# Mutations in a minibinder against a Ppx/GppA phosphatase domain protein

The target was a Ppx/GppA phosphatase domain-containing protein from Burkholderiales. Its largely helical site combined acidic side chains with nonpolar patches. All structures and binding outcomes here are computational predictions, not assay results.

Target sequence: MSGERVFLRLGATATWLERDGDEDQGRSLALDVGSASTAQRFFRGDLPTPLELERAIDHVEDELMRAVAWTAGRSTLVADHPLVRALAQAEGPAGAVLTREVVEGLFQRLASGALGDPSALRGLPAGKEAAATLLILRELMHHLGFSQVVVAPPSPGAALP

The 81-residue starting binder, which served as the first lead: SIIELLRHIKSEDDIYLFLRALFERMADQDDDEVDEIIDEIIDFLSPDEREEFRRRRRRRHNRYDYIFLIFRLLQRRLRRQ

Predicted starting complex, target first:
Amino acid sequence: MSGERVFLRLGATATWLERDGDEDQGRSLALDVGSASTAQRFFRGDLPTPLELERAIDHVEDELMRAVAWTAGRSTLVADHPLVRALAQAEGPAGAVLTREVVEGLFQRLASGALGDPSALRGLPAGKEAAATLLILRELMHHLGFSQVVVAPPSPGAALP
Amino acid sequence: SIIELLRHIKSEDDIYLFLRALFERMADQDDDEVDEIIDEIIDFLSPDEREEFRRRRRRRHNRYDYIFLIFRLLQRRLRRQ
């Protein structure tokens, strides 16, 4: 059913979630975590340190608690985001889905790099904003119970900024 | 053993060595062995550090989140020497 999906927009300063048909809690929710704002607040360089990751995780978890009830019973995120698309394309022939397990594995490679294994970072998108995006996506899926992210097809003409 | 690495931490490099070993063991072991290692780490900590670990642990659902928390606590202990 379409009611099990939540539409996700990972922005620079905020994350937006949208769903169908729940009038008590509204159809959209904004969370005060974003890729640029999280990276700027917590990460000094392109590779976060273990302490920086700890602090970012703690902050993102605090903000996500607002969404637990709102997302309950929904297991699929739908996203139109360049990083999500790139990661999904790298993972399989269809290039359209990232499972929670794949996202956790990608985060584990970032964690391994932060612990001093630079070979774990080969093939991951570079930069502190990419690290923040992956961290936020991982925290969303883990804490709010999403098992997969489906890549939305690009919308011709309507997706122009 | 990985517990012997914990007991012989004398530098930040030793913390990285210990946590890499723990990270690799978490990938290959079930949660019961990881929980046993976490219990040994808790026994190593001071009362204030144990309270902080318990408070932050309540929100963590993934064993890799424990690694960064453990790094924080071990680095703080090393600085107090």
């Amino acid at each position: 059913m379409s009611g099990e999906r939540v539409f996700l927009r990972l922005g620079a300063t905020a994350t937006w979630l949208e769903r169908d048909g729940d009038e008590d809690q509204g159809r959209s929710l904004a969370l005060d975590v974003g890729s640029a704002s999280t990276a700027q607040r917590f990460f000094r360089g392109d590779l976060p340190t273990p302490l920086e990751l700890e602090r970012a995780i703690d902050h993102v978890e605090d903000e996500l608690m607002r969404a637990v009830a709102w997302t309950a019973g929904r297991s699929t995120l739908v996203a139109d985001h360049p990083l999500v698309r790139a990661l999904a394309q790298a993972e399989g022939p269809a290039g359209a889905v990232l499972t929670r397990e794949v996202v956790e594995g990608l985060f584990q490679r970032l964690a391994s790099g932060a612990l001093g294994d630079p070979s774990a970072l080969r093939g991951l998108p570079a930069g502190k904003e990419a690290a923040a995006t992956l961290l936020i996506l991982r925290e969303l899926m883990h804490h709010l119970g999403f098992s997969q992210v489906v890549v939305a097809p690009p919308s011709p003409g309507a997706a122009l900024p | 053993s990985i517990i012997e690495l914990l007991r012989h931490i004398k530098s930040e490099d030793d913390i990285y060595l210990f946590l890499r070993a723990l990270f690799e063991r978490m990938a290959d072991q079930d949660d019961d062995e990881v929980d046993e290692i976490i219990d040994e780490i808790i026994d190593f900590l001071s009362p204030d550090e144990r309270e902080e670990f318990r408070r932050r642990r309540r929100r963590r659902h993934n064993r890799y989140d424990y690694i960064f928390l453990i790094f924080r606590l071990l680095q703080r202990r090393l600085r107090r020497q």

## I67L and F71L

Binder Ile67 and Phe71 both lay in helix 5, the former grazing target Leu115 and the latter resting on Pro50 and Leu51. Incorporating I67L and F71L was predicted to reduce affinity, and the lead was retained. The leucines kept the same partners, but binder Arg20 and Arg72 lost packing against target Leu115 and Leu51, respectively. The smaller side chain at 71 may have covered its patch less well.

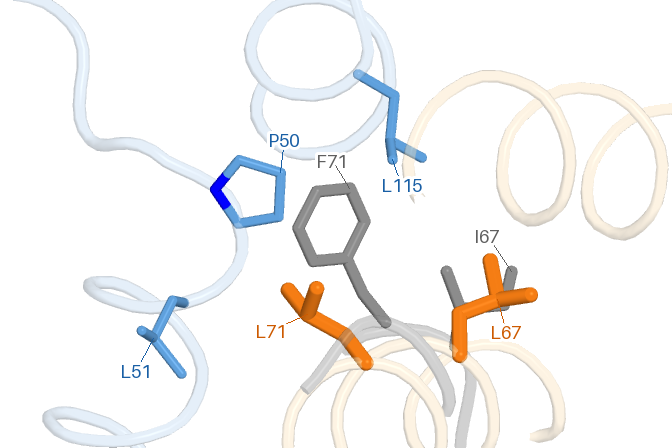
F71L and I67L near target Pro50, Leu51 and Leu115, with old side chains gray, new ones orange and target residues blue. In every panel, a dashed line is a polar contact in that particular model; the text goes by what most predictions agree on, which may be fewer bonds.

## H61S and N62E

In the binder loop before helix 5, His61 lay against target His142, while Asn62 hydrogen-bonded to Glu104, Arg138 and His142. Our model estimated that H61S with N62E left binding about the same, so neither was kept. Ser61 only brushed target His142, and Glu62 packed against it without the former hydrogen bonds, suggesting that these were dispensable.

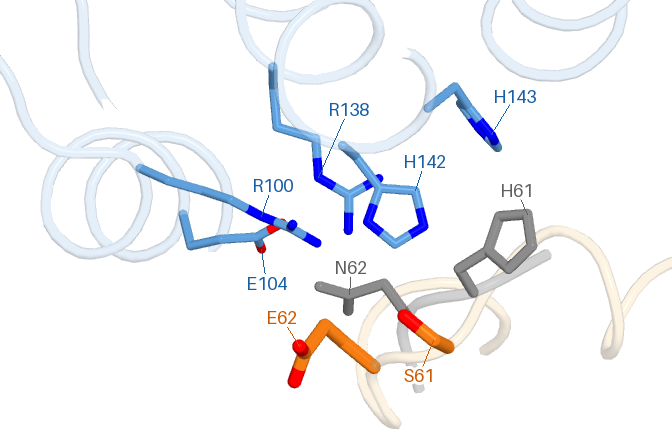
N62E and H61S near target Glu104, Arg138 and His142.

## Y64I, F68T and F71H

Along binder helix 5, Tyr64 met target Gln108, Phe68 contacted Pro50, Leu53, Glu54 and Ala111, and Phe71 covered Pro50 and Leu51. The Y64I/F68T/F71H variant's predicted affinity decreased sharply, and it was discarded. No reliable complex emerged, possibly because threonine and histidine made a greasy face too polar.

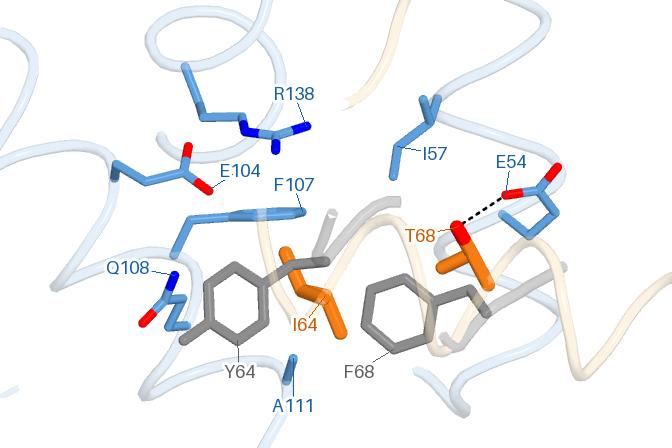
F68T and Y64I near target Glu54, Phe107, Gln108 and Ala111.

## Y16F, R60P and R79L

Binder Tyr16 (helix 2) contacted target Pro50 and Leu115, and Arg60 (loop) formed salt bridges with Glu54 and Glu61. Binder Arg79 (helix 5) had no stable partner. As a result of Y16F, R60P and R79L, much predicted affinity was lost, and the lead stood. The binding mode became uncertain. Proline removed a charge and restricted the loop backbone, either of which could have contributed.

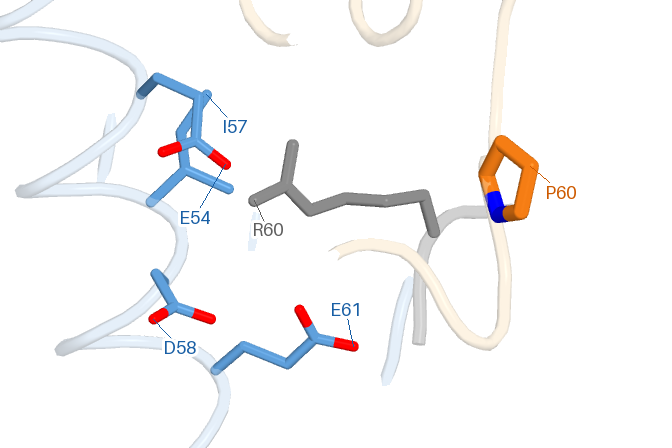
R60P near target Glu54, Ile57, Asp58 and Glu61.

## R59D, R60N and N62Q

Binder Arg59, ending helix 4, packed against target Glu61 and paired with Asp62, beside the salt bridges of binder Arg60 and the hydrogen bonds of Asn62. Incorporating R59D, R60N and N62Q was predicted to reduce affinity greatly, and the variant was dropped. It could not be placed with confidence. Replacing two positive side chains with an acid and an amide probably suited this acidic surface poorly.

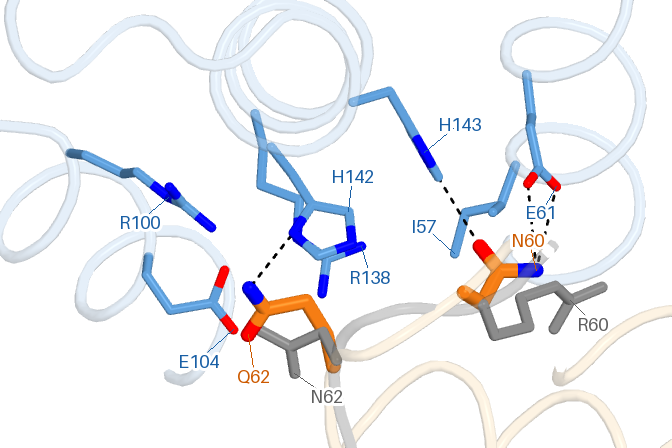
R60N and N62Q near target Glu61, Glu104, Arg138 and His142.

## Q75Y

Binder Gln75, in helix 5, only skimmed target Leu51. Our model estimated that Q75Y did not appreciably change binding, and glutamine was retained. The tyrosine packed against target Leu51 and binder Arg60 gained a salt bridge to target Asp58, but binder Arg20 left target Leu115. These changes may have offset each other.

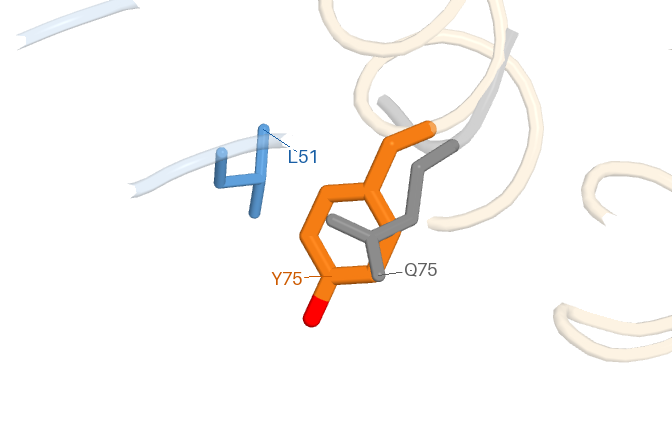
Q75Y beside target Leu51.

## R20Q, R60Q and Y64E

Binder Arg20 (helix 2) rested on target Leu115, binder Arg60 paired with target Glu54 and Glu61, and binder Tyr64 met target Gln108. The R20Q/R60Q/Y64E variant's predicted affinity fell steeply, leaving the lead in place. No dependable pose was found. All three mutations shifted the binder toward negative charge, which likely worked against the acidic site.

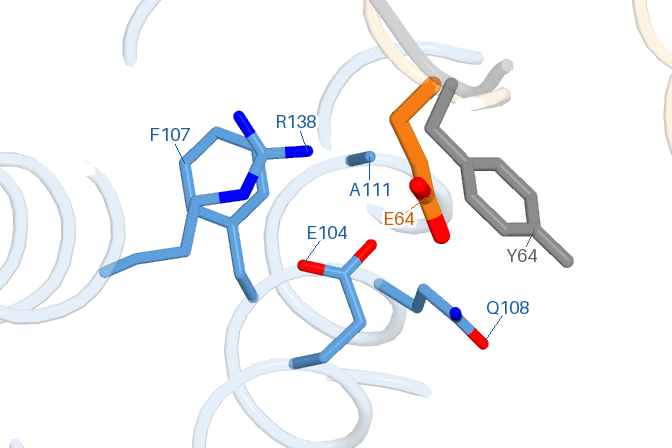
Y64E, overlaid on the earlier design's pose, near target Glu104, Phe107 and Gln108.

## D48E and F68L

Binder Asp48 (helix 4) made no lasting target contact, whereas Phe68 sat among target Pro50, Leu53, Glu54 and Ala111. As a result of D48E and F68L, predicted affinity was gained, and this variant became the current lead. Leu68 packed against target Pro50 and Phe107. Binder Arg59 and Arg60 gained packing with target Met65 and Ile57, respectively, although binder Phe23 drew back from target Ser112 and Leu115. Glu48 remained unengaged, so a closer fit around leucine was the likelier, though unisolated, cause.

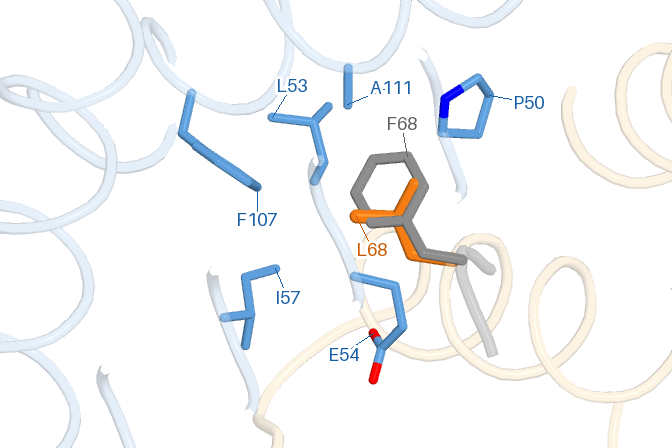
F68L among target Pro50, Leu53, Glu54, Phe107 and Ala111.

## R56K, H61Q and N62T

In the current lead, Arg56 (helix 4) paired with target Asp58, His61 contacted target His142, and Asn62 hydrogen-bonded to target Glu104. Incorporating R56K, H61Q and N62T was predicted to reduce affinity, so they were not adopted. Lys56 kept the salt bridge, Gln61 made a backbone hydrogen bond with target His142, and Thr62 bonded to target Glu104 and Arg138. These contacts did not explain the decline.

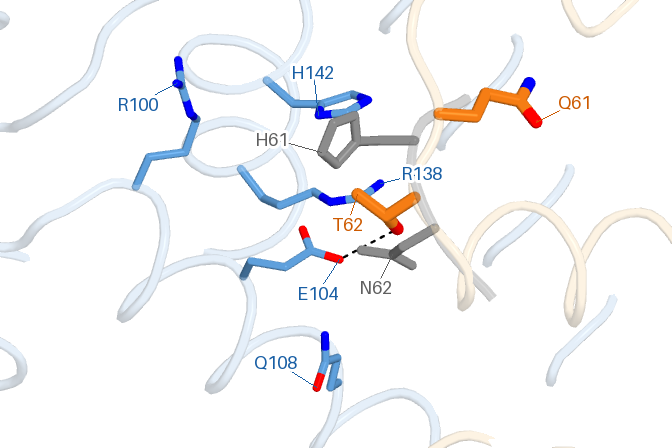
N62T and H61Q near target Glu104, Arg138 and His142.

## Y16N, R60A and I67M

Binder Tyr16 touched target Pro50, and binder Ile67 touched target Leu115. Binder Arg60 now paired with target Glu54, Asp58 and Glu61 while lying across Ile57. Our model estimated that Y16N, R60A and I67M severely diminished binding, and the lead was unchanged. The complex was poorly defined, plausibly because alanine offered neither arginine's charge nor its reach, though losing the tyrosine ring may also have mattered.

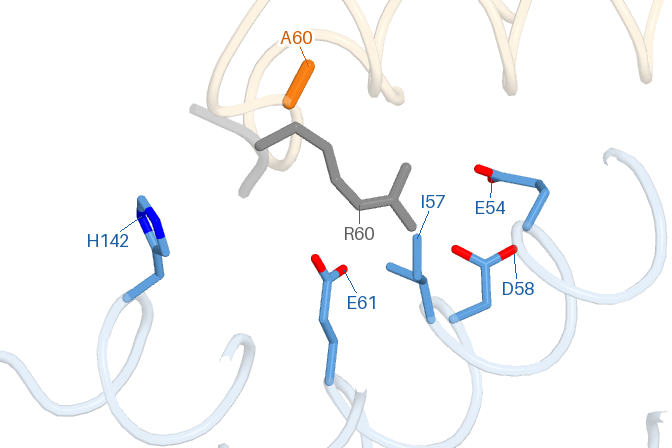
R60A near target Glu54, Ile57, Asp58 and Glu61.

## R59Y and R60E

Binder Arg59 contacted target Glu61, Asp62, Met65 and His143, next to the acidic cluster held by binder Arg60. The R59Y/R60E variant's predicted affinity decreased drastically, and it was set aside. No convincing arrangement was obtained. Tyrosine could not supply the salt bridge, and glutamate would be expected to repel the target's carboxylates.

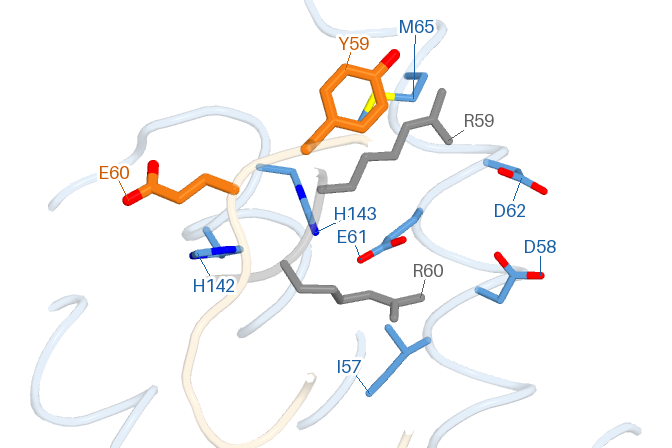
R59Y and R60E near target Asp58, Glu61, Asp62 and Met65.

## R72Y

Binder Arg72, in helix 5, packed against target Leu51 and Glu54 and formed salt bridges with Glu54 and Asp58. As a result of R72Y alone, a large amount of predicted affinity was lost, so arginine stayed. Tyrosine preserved the packing but not the salt bridges, pointing to charge as the key property. A new pairing of binder Arg56 with target Glu54 apparently could not compensate.

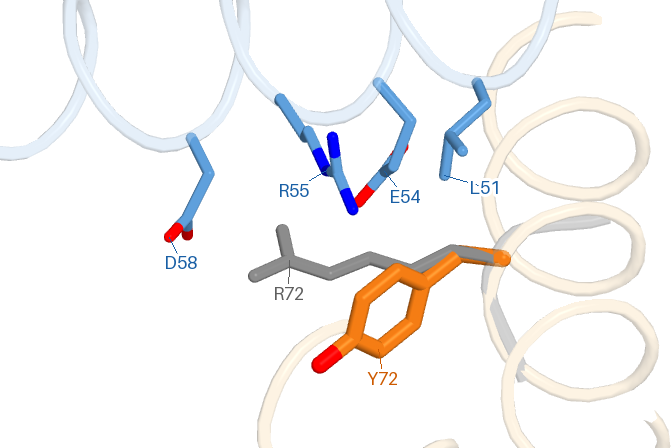
R72Y near target Leu51, Glu54, Arg55 and Asp58.

## F23W

Binder Phe23, in helix 2, made only glancing contact with target Ser112. Incorporating F23W was predicted to boost affinity greatly, and the variant became the current lead. Trp23 spread across target Gln108, Ala111, Ser112 and Leu115. Binder Arg20 also gained hydrogen bonds to target Ser112, while binder Ile67 loosened from target Leu115. The larger indole ring probably filled space that phenylalanine had left open.

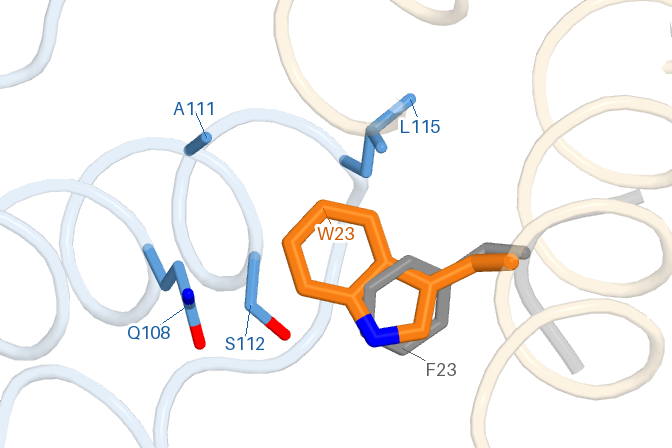
F23W against target Gln108, Ala111, Ser112 and Leu115.

## L19A, R56K and I67L

Binder Leu19 (helix 2) and Ile67 lightly touched target Leu115, and binder Arg56 paired with target Asp58. Our model estimated that L19A, R56K and I67L together boosted binding, and all were carried forward. Their own contacts were unchanged, but binder His61, Leu68 and Phe71 gained packing with target His143, Glu54 and Leu115, respectively. His61 also lost a hydrogen bond to target His142. A subtle repositioning may have been responsible, but no single mutation could be credited, and R56K and I67L had each appeared in a variant predicted to be weaker.

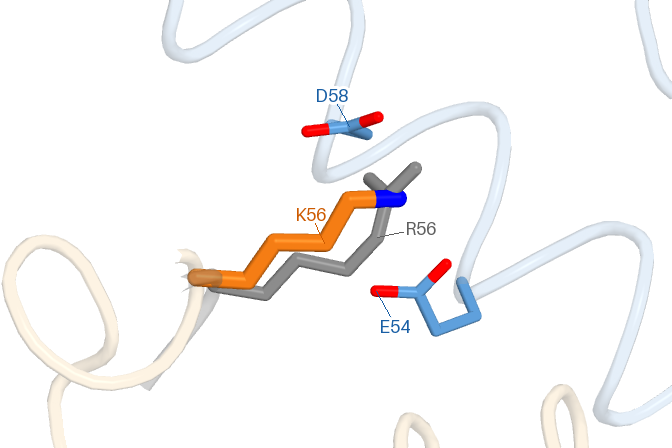
R56K near target Glu54 and Asp58.

## H61S and Y64I

Binder His61 hydrogen-bonded to target Glu139 and lay against His142 and His143, while binder Tyr64 met target Gln108. The H61S/Y64I variant's predicted affinity was roughly maintained, and the lead was kept. Ser61 disengaged, whereas Ile64 contacted target Phe107, Gln108 and Ala111, perhaps balancing that loss. This tolerance suggested that F68T or F71H had driven the earlier setback involving Y64I.

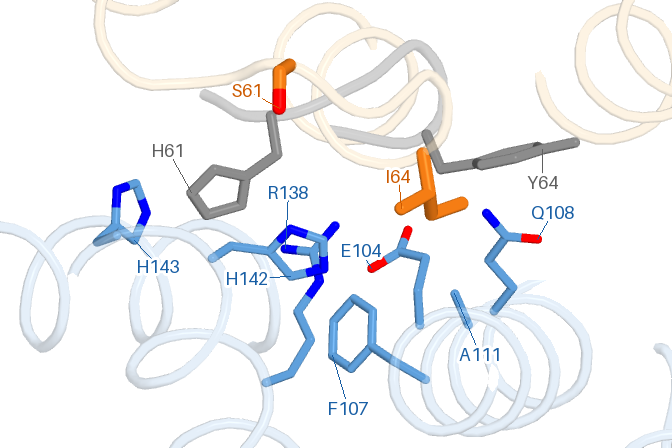
Y64I and H61S near target Phe107, Gln108, Ala111 and His142.

## Final design and target preferences

The best design carried L19A, F23W, D48E, R56K, I67L and F68L. It had a confidently modelled interface and far stronger predicted binding than the start.

Final sequence: SIIELLRHIKSEDDIYLFARALWERMADQDDDEVDEIIDEIIDFLSPEEREEFRRKRRRRHNRYDYLLLIFRLLQRRLRRQ

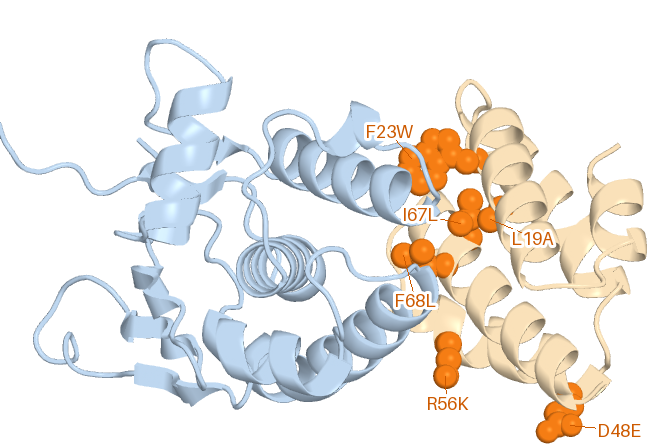
The final complex, with the target pale blue, the binder pale orange and side chains that differ from the start as orange spheres.

The predictions favored positive binder side chains facing target Glu54, Asp58, Glu61 and Asp62. Binder Arg72 had the most direct support. Every variant lacking Arg60 also fared far worse, although each carried other mutations. Arg59 was only ever replaced alongside Arg60, and position 56 held its salt bridge with either lysine or arginine.

The predictions also favored nonpolar packing: tryptophan at binder position 23 against the target surface from Gln108 to Leu115, and probably leucine at 68 and phenylalanine at 71 around target Pro50. Binder positions 61, 62, 64 and 75 tolerated some substitutions without a predicted gain. The changes to avoid were neutral or acidic replacements for the arginines at 60 and 72 and, less certainly, polar side chains at 68 and 71.